Interviewer: How can a small helical binder cover a surface where greasy side chains sit among charged ones, many of them on loops? The target is a 4Fe-4S ferredoxin-type domain-containing protein from Bacillota, possibly just one domain of it.

Target sequence: MAAKRVAVVNEARCDRSPFCPARQSCPAGALRQERLGLFRVSAPKVDPDLCTGCGSCTRVCPHGAITVVAR

Starting minibinder: SMKKFSDKNQKLVNKGAKEMLEINKKNIKAMIKKAKKEGGISKEMLMAMLRDFEELALEEIEEAGEEAEVSEDDVKDAVAELKAEVEEMPS

Predicted complex (target, then binder):
Amino acid sequence: MAAKRVAVVNEARCDRSPFCPARQSCPAGALRQERLGLFRVSAPKVDPDLCTGCGSCTRVCPHGAITVVAR
Amino acid sequence: SMKKFSDKNQKLVNKGAKEMLEINKKNIKAMIKKAKKEGGISKEMLMAMLRDFEELALEEIEEAGEEAEVSEDDVKDAVAELKAEVEEMPS
């Protein structure tokens, strides 16, 4: 049964840092970043199949770039 | 026109790598310093984040090859400095 909530990333608010506490804190490993170059990464992307909707990432993001929404 | 844009972008990425390392190092240092005073991010989480940062950076340097303007030693030195900051935190 899929979780009823999922994290959504506002890419405009993200600092696009490889040192990302939201990605590191995710217990399901649902946040992934693509490499764009040396020390340059995409904003985190959420795998909806792995995300449990727990909200850990929203609490640790220093820029408020991540929200949890109903799906 | 596409060839010219691609070549210019590649040079800019390589030229900025040392600058990006310093920016990342400064930001990570600030995060560690704040964690020392206020908590919120554990010593274990910071160490895991440093390991992950180092692993990604070393992989990217290997893939960049001769175009890398940052060496593996540069990354290892930066991470060692940051780890020393984290080691000052209580367990």

Designer: It has to bury nonpolar surface without stranding polar groups. The structures and binding effects here may be plausible, but all are computed and none measured. The starting design, our first incumbent, has no reliable placement on the target, so its residues have no contacts to cite.

Interviewer: What happens with M20Y in the binder's helix 2 and E60Q in helix 3?

Designer: The calculation disfavors the pair. Adding a ring and removing a charge leaves the binding mode unresolved.

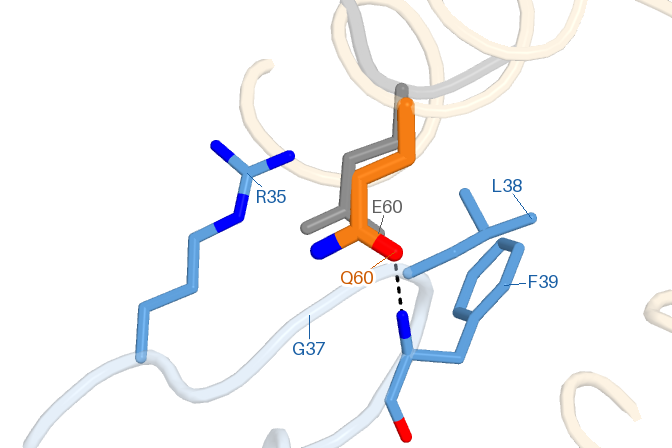
E60Q near target R35, G37, L38 and F39, with the old binder overlaid on the new pose, the old side chain gray, the new orange and target residues blue. Only one of the repeated predictions is pictured each time, with dashes for its possible hydrogen bonds; the text goes by what most predictions agree on, which may be fewer bonds.

Interviewer: And V13T in helix 1, L21K in helix 2 and M45Q in helix 3?

Designer: That variant is disfavored and remains unplaced. All three substitutions reduce hydrophobicity, which may cost packing.

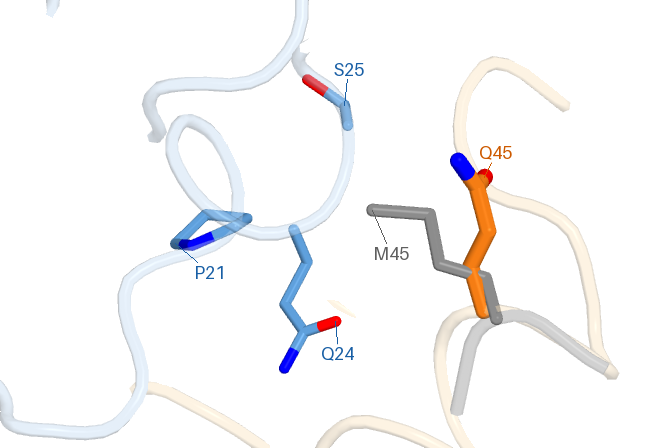
M45Q beside target P21, Q24 and S25.

Interviewer: What about L12N in helix 1 with A17L in helix 2?

Designer: Together they are disfavored. One site turns polar and the other bulkier, but no dependable contacts explain the result.

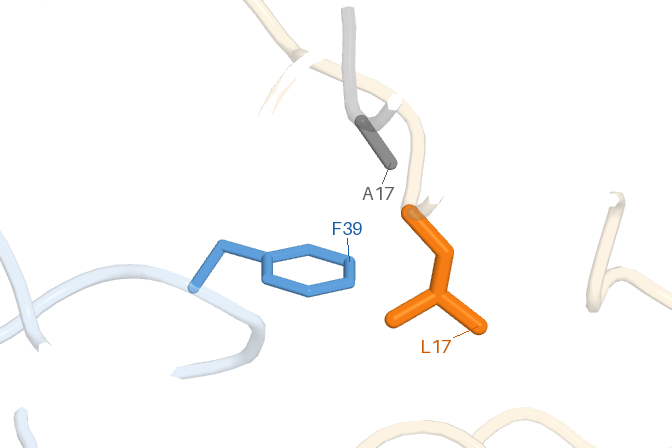
A17L near target F39, with the old binder overlaid on the new pose.

Interviewer: Suppose M20Y comes alone?

Designer: The calculation disfavors it, and the pose stays uncertain. Tyrosine may be too rigid a replacement for methionine here.

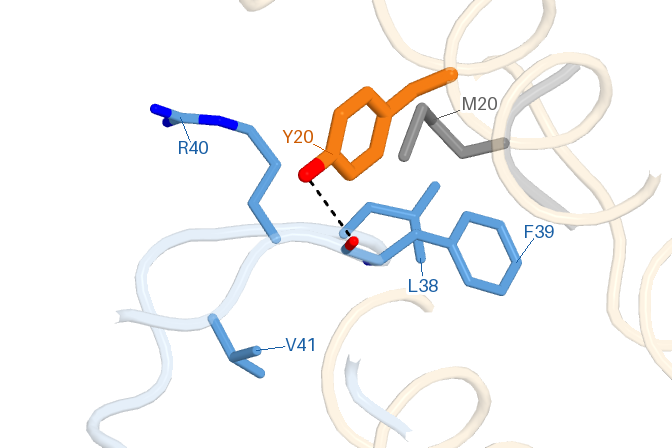
M20Y beside target L38, F39, R40 and V41.

Interviewer: How do E60M and I61M, neighbors in helix 3, fare?

Designer: They are disfavored. Two flexible, nonpolar chains bring no settled interface.

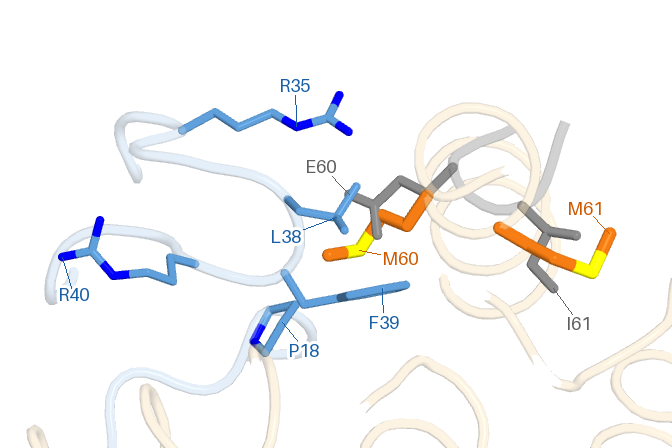
E60M and I61M near target P18, R35 and L38 to R40, with the old binder overlaid on the new pose.

Interviewer: And F53W with E60L, on the same helix?

Designer: The calculation is indifferent. Despite the added hydrophobic surface, placement stays doubtful and the incumbent stands.

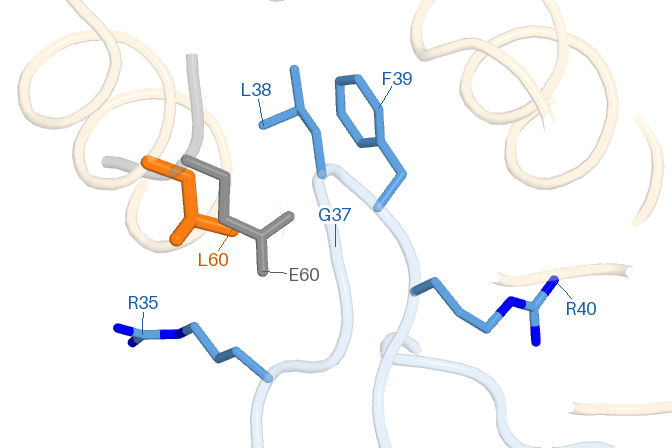
E60L beside target R35 and G37 to R40.

Interviewer: What does E63V do, further along helix 3?

Designer: It is disfavored, with no trustworthy pose. Losing the charge could matter, as could valine's modest helix propensity.

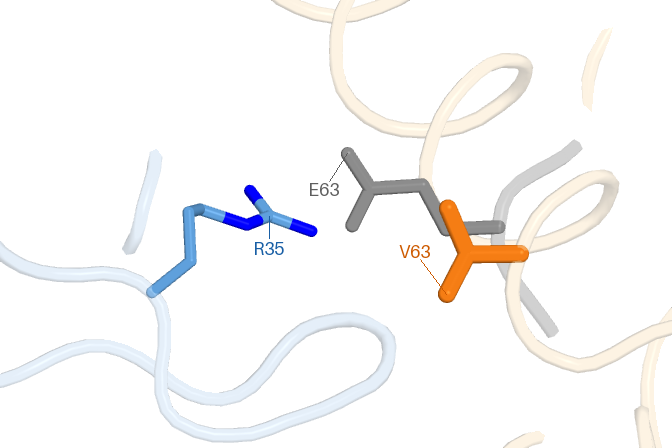
E63V beside target R35.

Interviewer: What about three aromatic substitutions, I28F in helix 2 with F53Y and E60F?

Designer: They are neither favored nor disfavored. The rings find no definite partners, and none is kept.

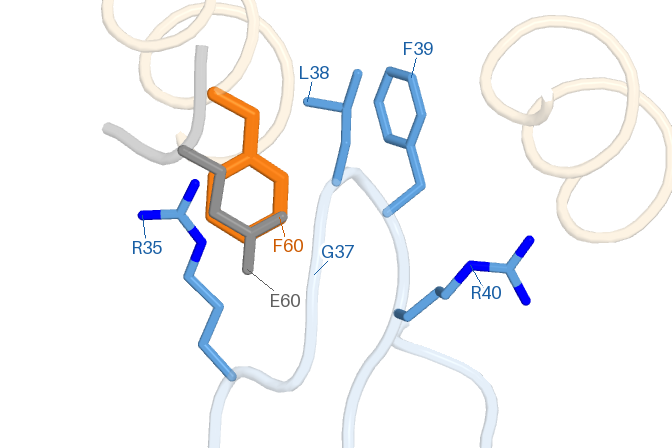
E60F beside target R35 and G37 to R40.

Interviewer: And L21N in helix 2, with M45Q and L46Y in helix 3?

Designer: This still unplaced variant is disfavored. It again makes positions 21 and 45 polar, though neither effect is isolated.

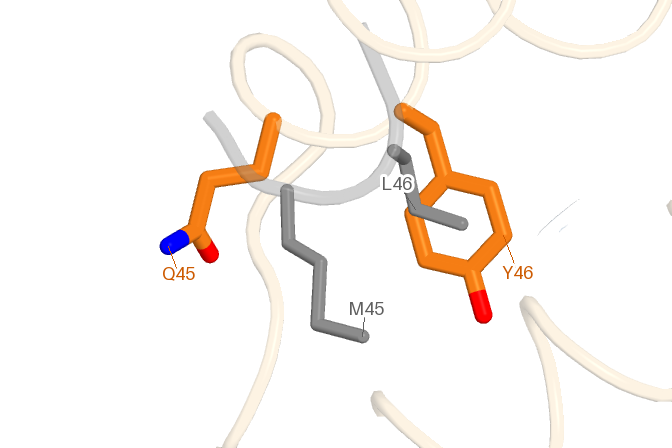
M45Q and L46Y, with the old binder overlaid on the new pose and no target residue near enough to draw.

Interviewer: What if D52G removes a side chain from helix 3?

Designer: The calculation disfavors that. No firm pose emerges, and glycine may loosen the helix.

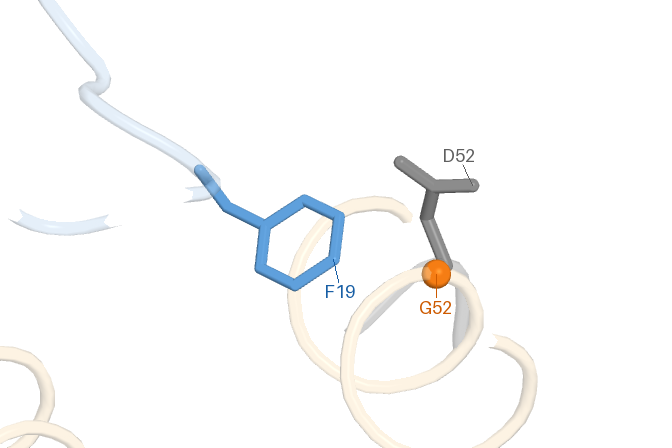
D52G near target F19, with the old binder overlaid on the new pose.

Interviewer: And trimming the next turn with L56A?

Designer: The calculation rates it about level. A backbone hydrogen bond links A56 with target R35, but the incumbent stays.

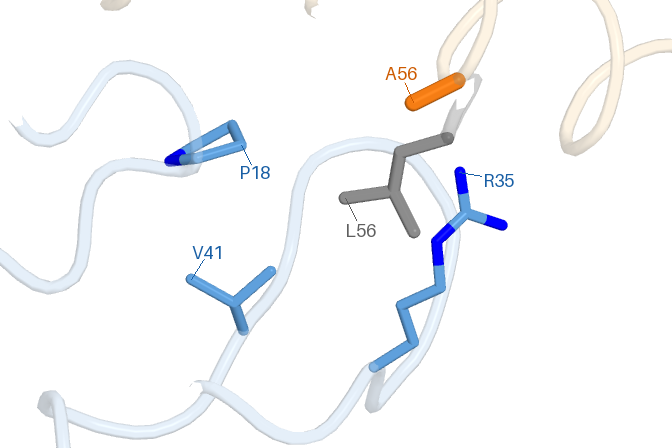
L56A beside target P18, R35 and V41.

Interviewer: What comes of M20Q with I28F, both in helix 2?

Designer: The pair is strongly favored and becomes the incumbent, now with a defined pose. Q20 lies against target F39 and R40 and hydrogen-bonds to R40, while F28 meets target F19. An amide suits an arginine neighbor and rings pack well together, so either or both could be responsible.

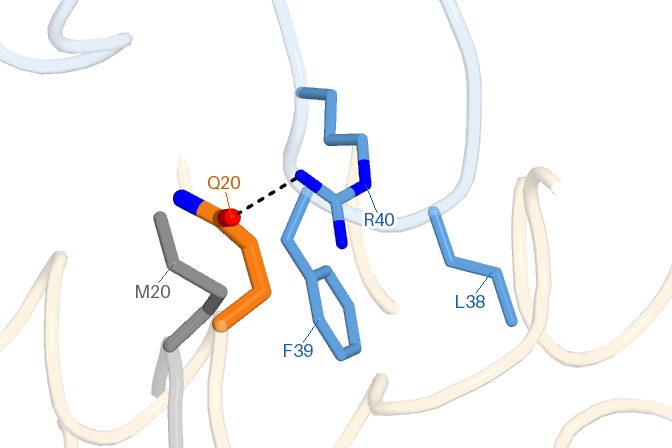
M20Q beside target L38, F39 and R40.

Interviewer: In that incumbent, D52 hydrogen-bonds to target Q24. What does D52L do?

Designer: The calculation heavily disfavors it, and the pose becomes unreliable again. Leucine cannot make that bond, which this version of the interface may depend on.

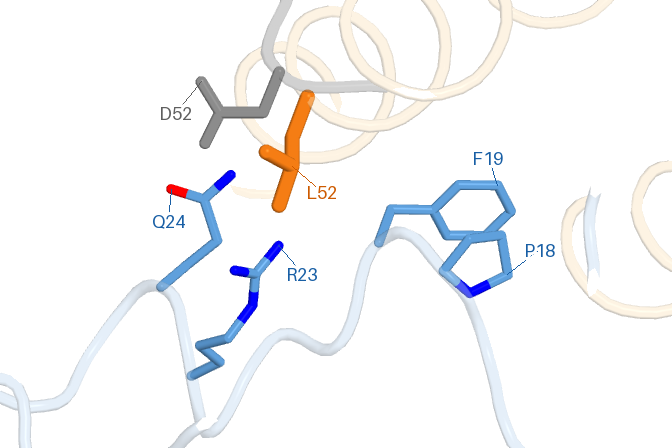
D52L beside target P18, F19, R23 and Q24.

Interviewer: In helix 3, I61 rests on target F39 and A64 on target L38. How about I61K with A64L?

Designer: They are disfavored. L64 keeps the L38 contact, but K61 only grazes L38 and no longer covers F39. Trading nonpolar packing for a charge is a plausible cause, though the larger leucine may contribute.

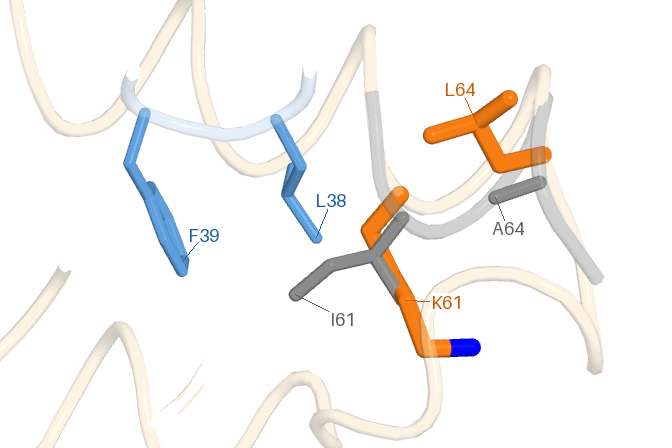
I61K and A64L beside target L38 and F39.

Interviewer: K34, in helix 2, touches target P62 and hydrogen-bonds to its backbone. What about K34W?

Designer: Tryptophan is favored and joins the incumbent. The hydrogen bond goes, but the indole spreads across target V60, C61 and P62. Covering that largely nonpolar patch seems worth more than the lysine's bond.

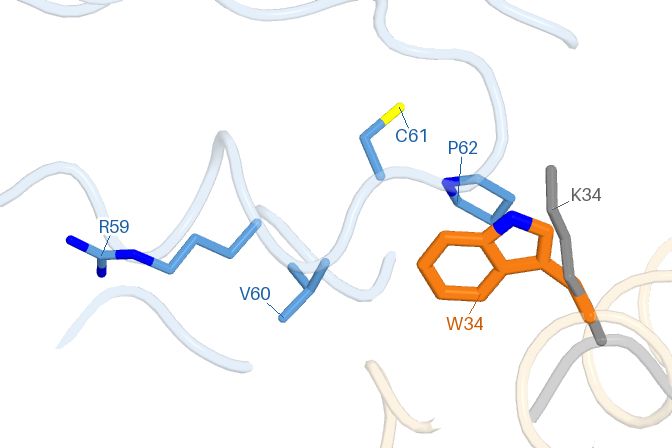
K34W beside target R59, V60, C61 and P62.

Interviewer: Q20 engages target F39 and R40, the binder's loop residue G40 brushes V60, and D52 bonds to Q24. What if Q20Y, G40L and D52L come together?

Designer: The calculation disfavors them by a wide margin. Y20 touches R40 without the hydrogen bond, L40 skims R59 and V60, and L52 hardly reaches R23 and Q24. Binder I61 also leaves F39. Two polar links go with little packing in return, which probably contributes.

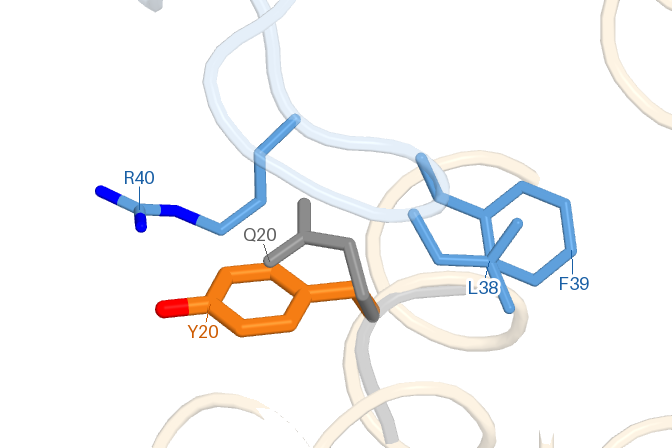
Q20Y beside target L38, F39 and R40.

Interviewer: L21 contacts target F39, and L50 in helix 3 contacts F19. E60 lies against R35 and L38, with a salt bridge to R35 and a hydrogen bond to the F39 backbone. What about L21I, L50A and E60R?

Designer: That variant is sharply disfavored. I21 retains F39, but A50 scarcely reaches F19. R60 still lies against R35 and L38, now putting two positive charges together, and both of E60's bonds are gone. Q20 loses its bond to R40 too. Repulsion is a likely factor, though untested alone.

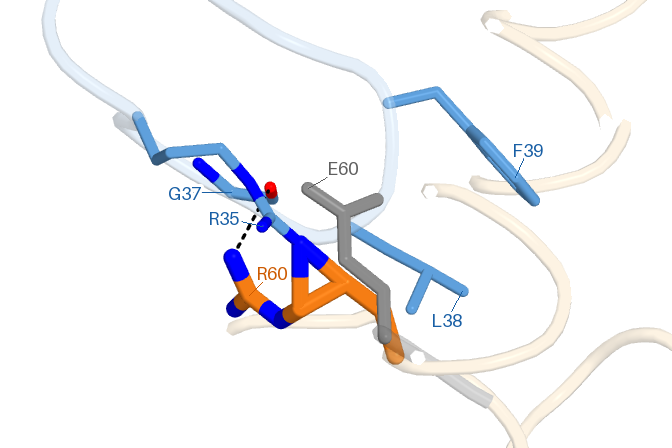
E60R beside target R35, G37, L38 and F39.

Interviewer: D52 and E60 have those same partners in the incumbent, while L56 has no consistent one. How do D52L, L56W and E60Q fare?

Designer: The calculation favors them, and all three enter the incumbent. W56 nestles among target P18, F19, F39 and V41, and L52 trades the Q24 bond for contact with F19. Q60 hydrogen-bonds to R35 and the F39 backbone while packing against R35, L38 and F39. Elsewhere, binder N27 gains a bond to the target's D15 backbone, and binder F28, L50 and F53 leave F19.

Tryptophan may fill a hydrophobic hollow and reorganize the packing around F19. That could explain why leucine at 52 is accommodated here, but no substitution can be credited separately.

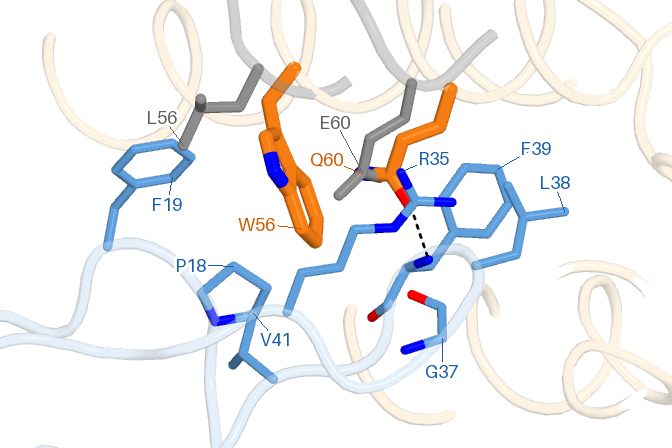
E60Q and L56W beside target P18, F19, R35, G37, L38, F39 and V41.

Interviewer: The binder's G40 still only brushes target V60. What about G40L alone?

Designer: It is strongly disfavored. L40 makes only glancing contact with R59 and V60, and binder M49 loses target C20, although F53 regains F19. The loop may need a backbone shape that glycine adopts more easily, which also fits the earlier variant containing G40L.

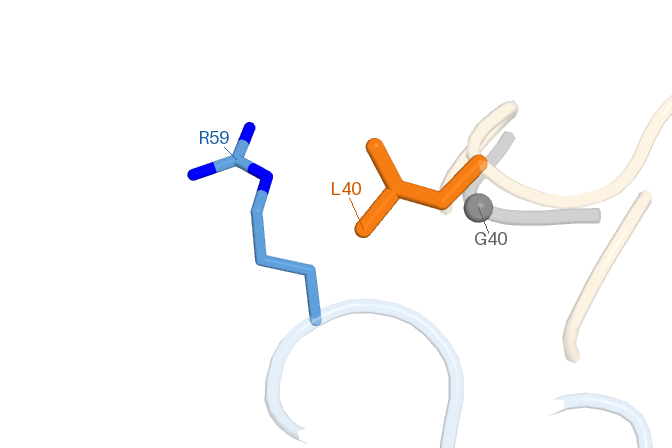
G40L beside target R59.

Interviewer: Which design is best overall?

Designer: The one carrying M20Q, I28F, K34W, D52L, L56W and E60Q. The calculation greatly favors it over the start and models its interface confidently.

Final sequence: SMKKFSDKNQKLVNKGAKEQLEINKKNFKAMIKWAKKEGGISKEMLMAMLRLFEEWALEQIEEAGEEAEVSEDDVKDAVAELKAEVEEMPS

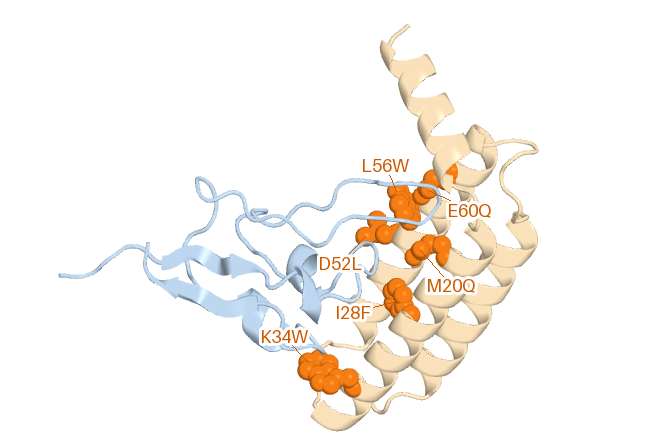
The final complex, with the target pale blue, the binder pale orange and side chains that differ from the start as orange spheres.

Interviewer: So what does this target want from a binder?

Designer: The predictions favor broad nonpolar coverage with well-placed polar groups. Binder A17, L21, A57, I61 and V70 surround target F39, and A64 covers L38. W56 spans P18, F19, F39 and V41, with L52 and F53 alongside. M31, I41, M45 and M49 gather around P21, and W34 covers V60 to P62, the only gain traced to a single substitution.

The target's arginines suit amides or acids: Q20 for R40, and Q60 and E63 for R35. Binder N24 and N27 add hydrogen bonds to the target backbone.

The predictions favor keeping glycine at binder position 40 and avoiding tyrosine at 20. Less certainly, they argue against positive charge at 60 or 61 and polar residues at 21 and 45. Leucine at 52 depends on its neighbors, and is favored only alongside W56 and Q60.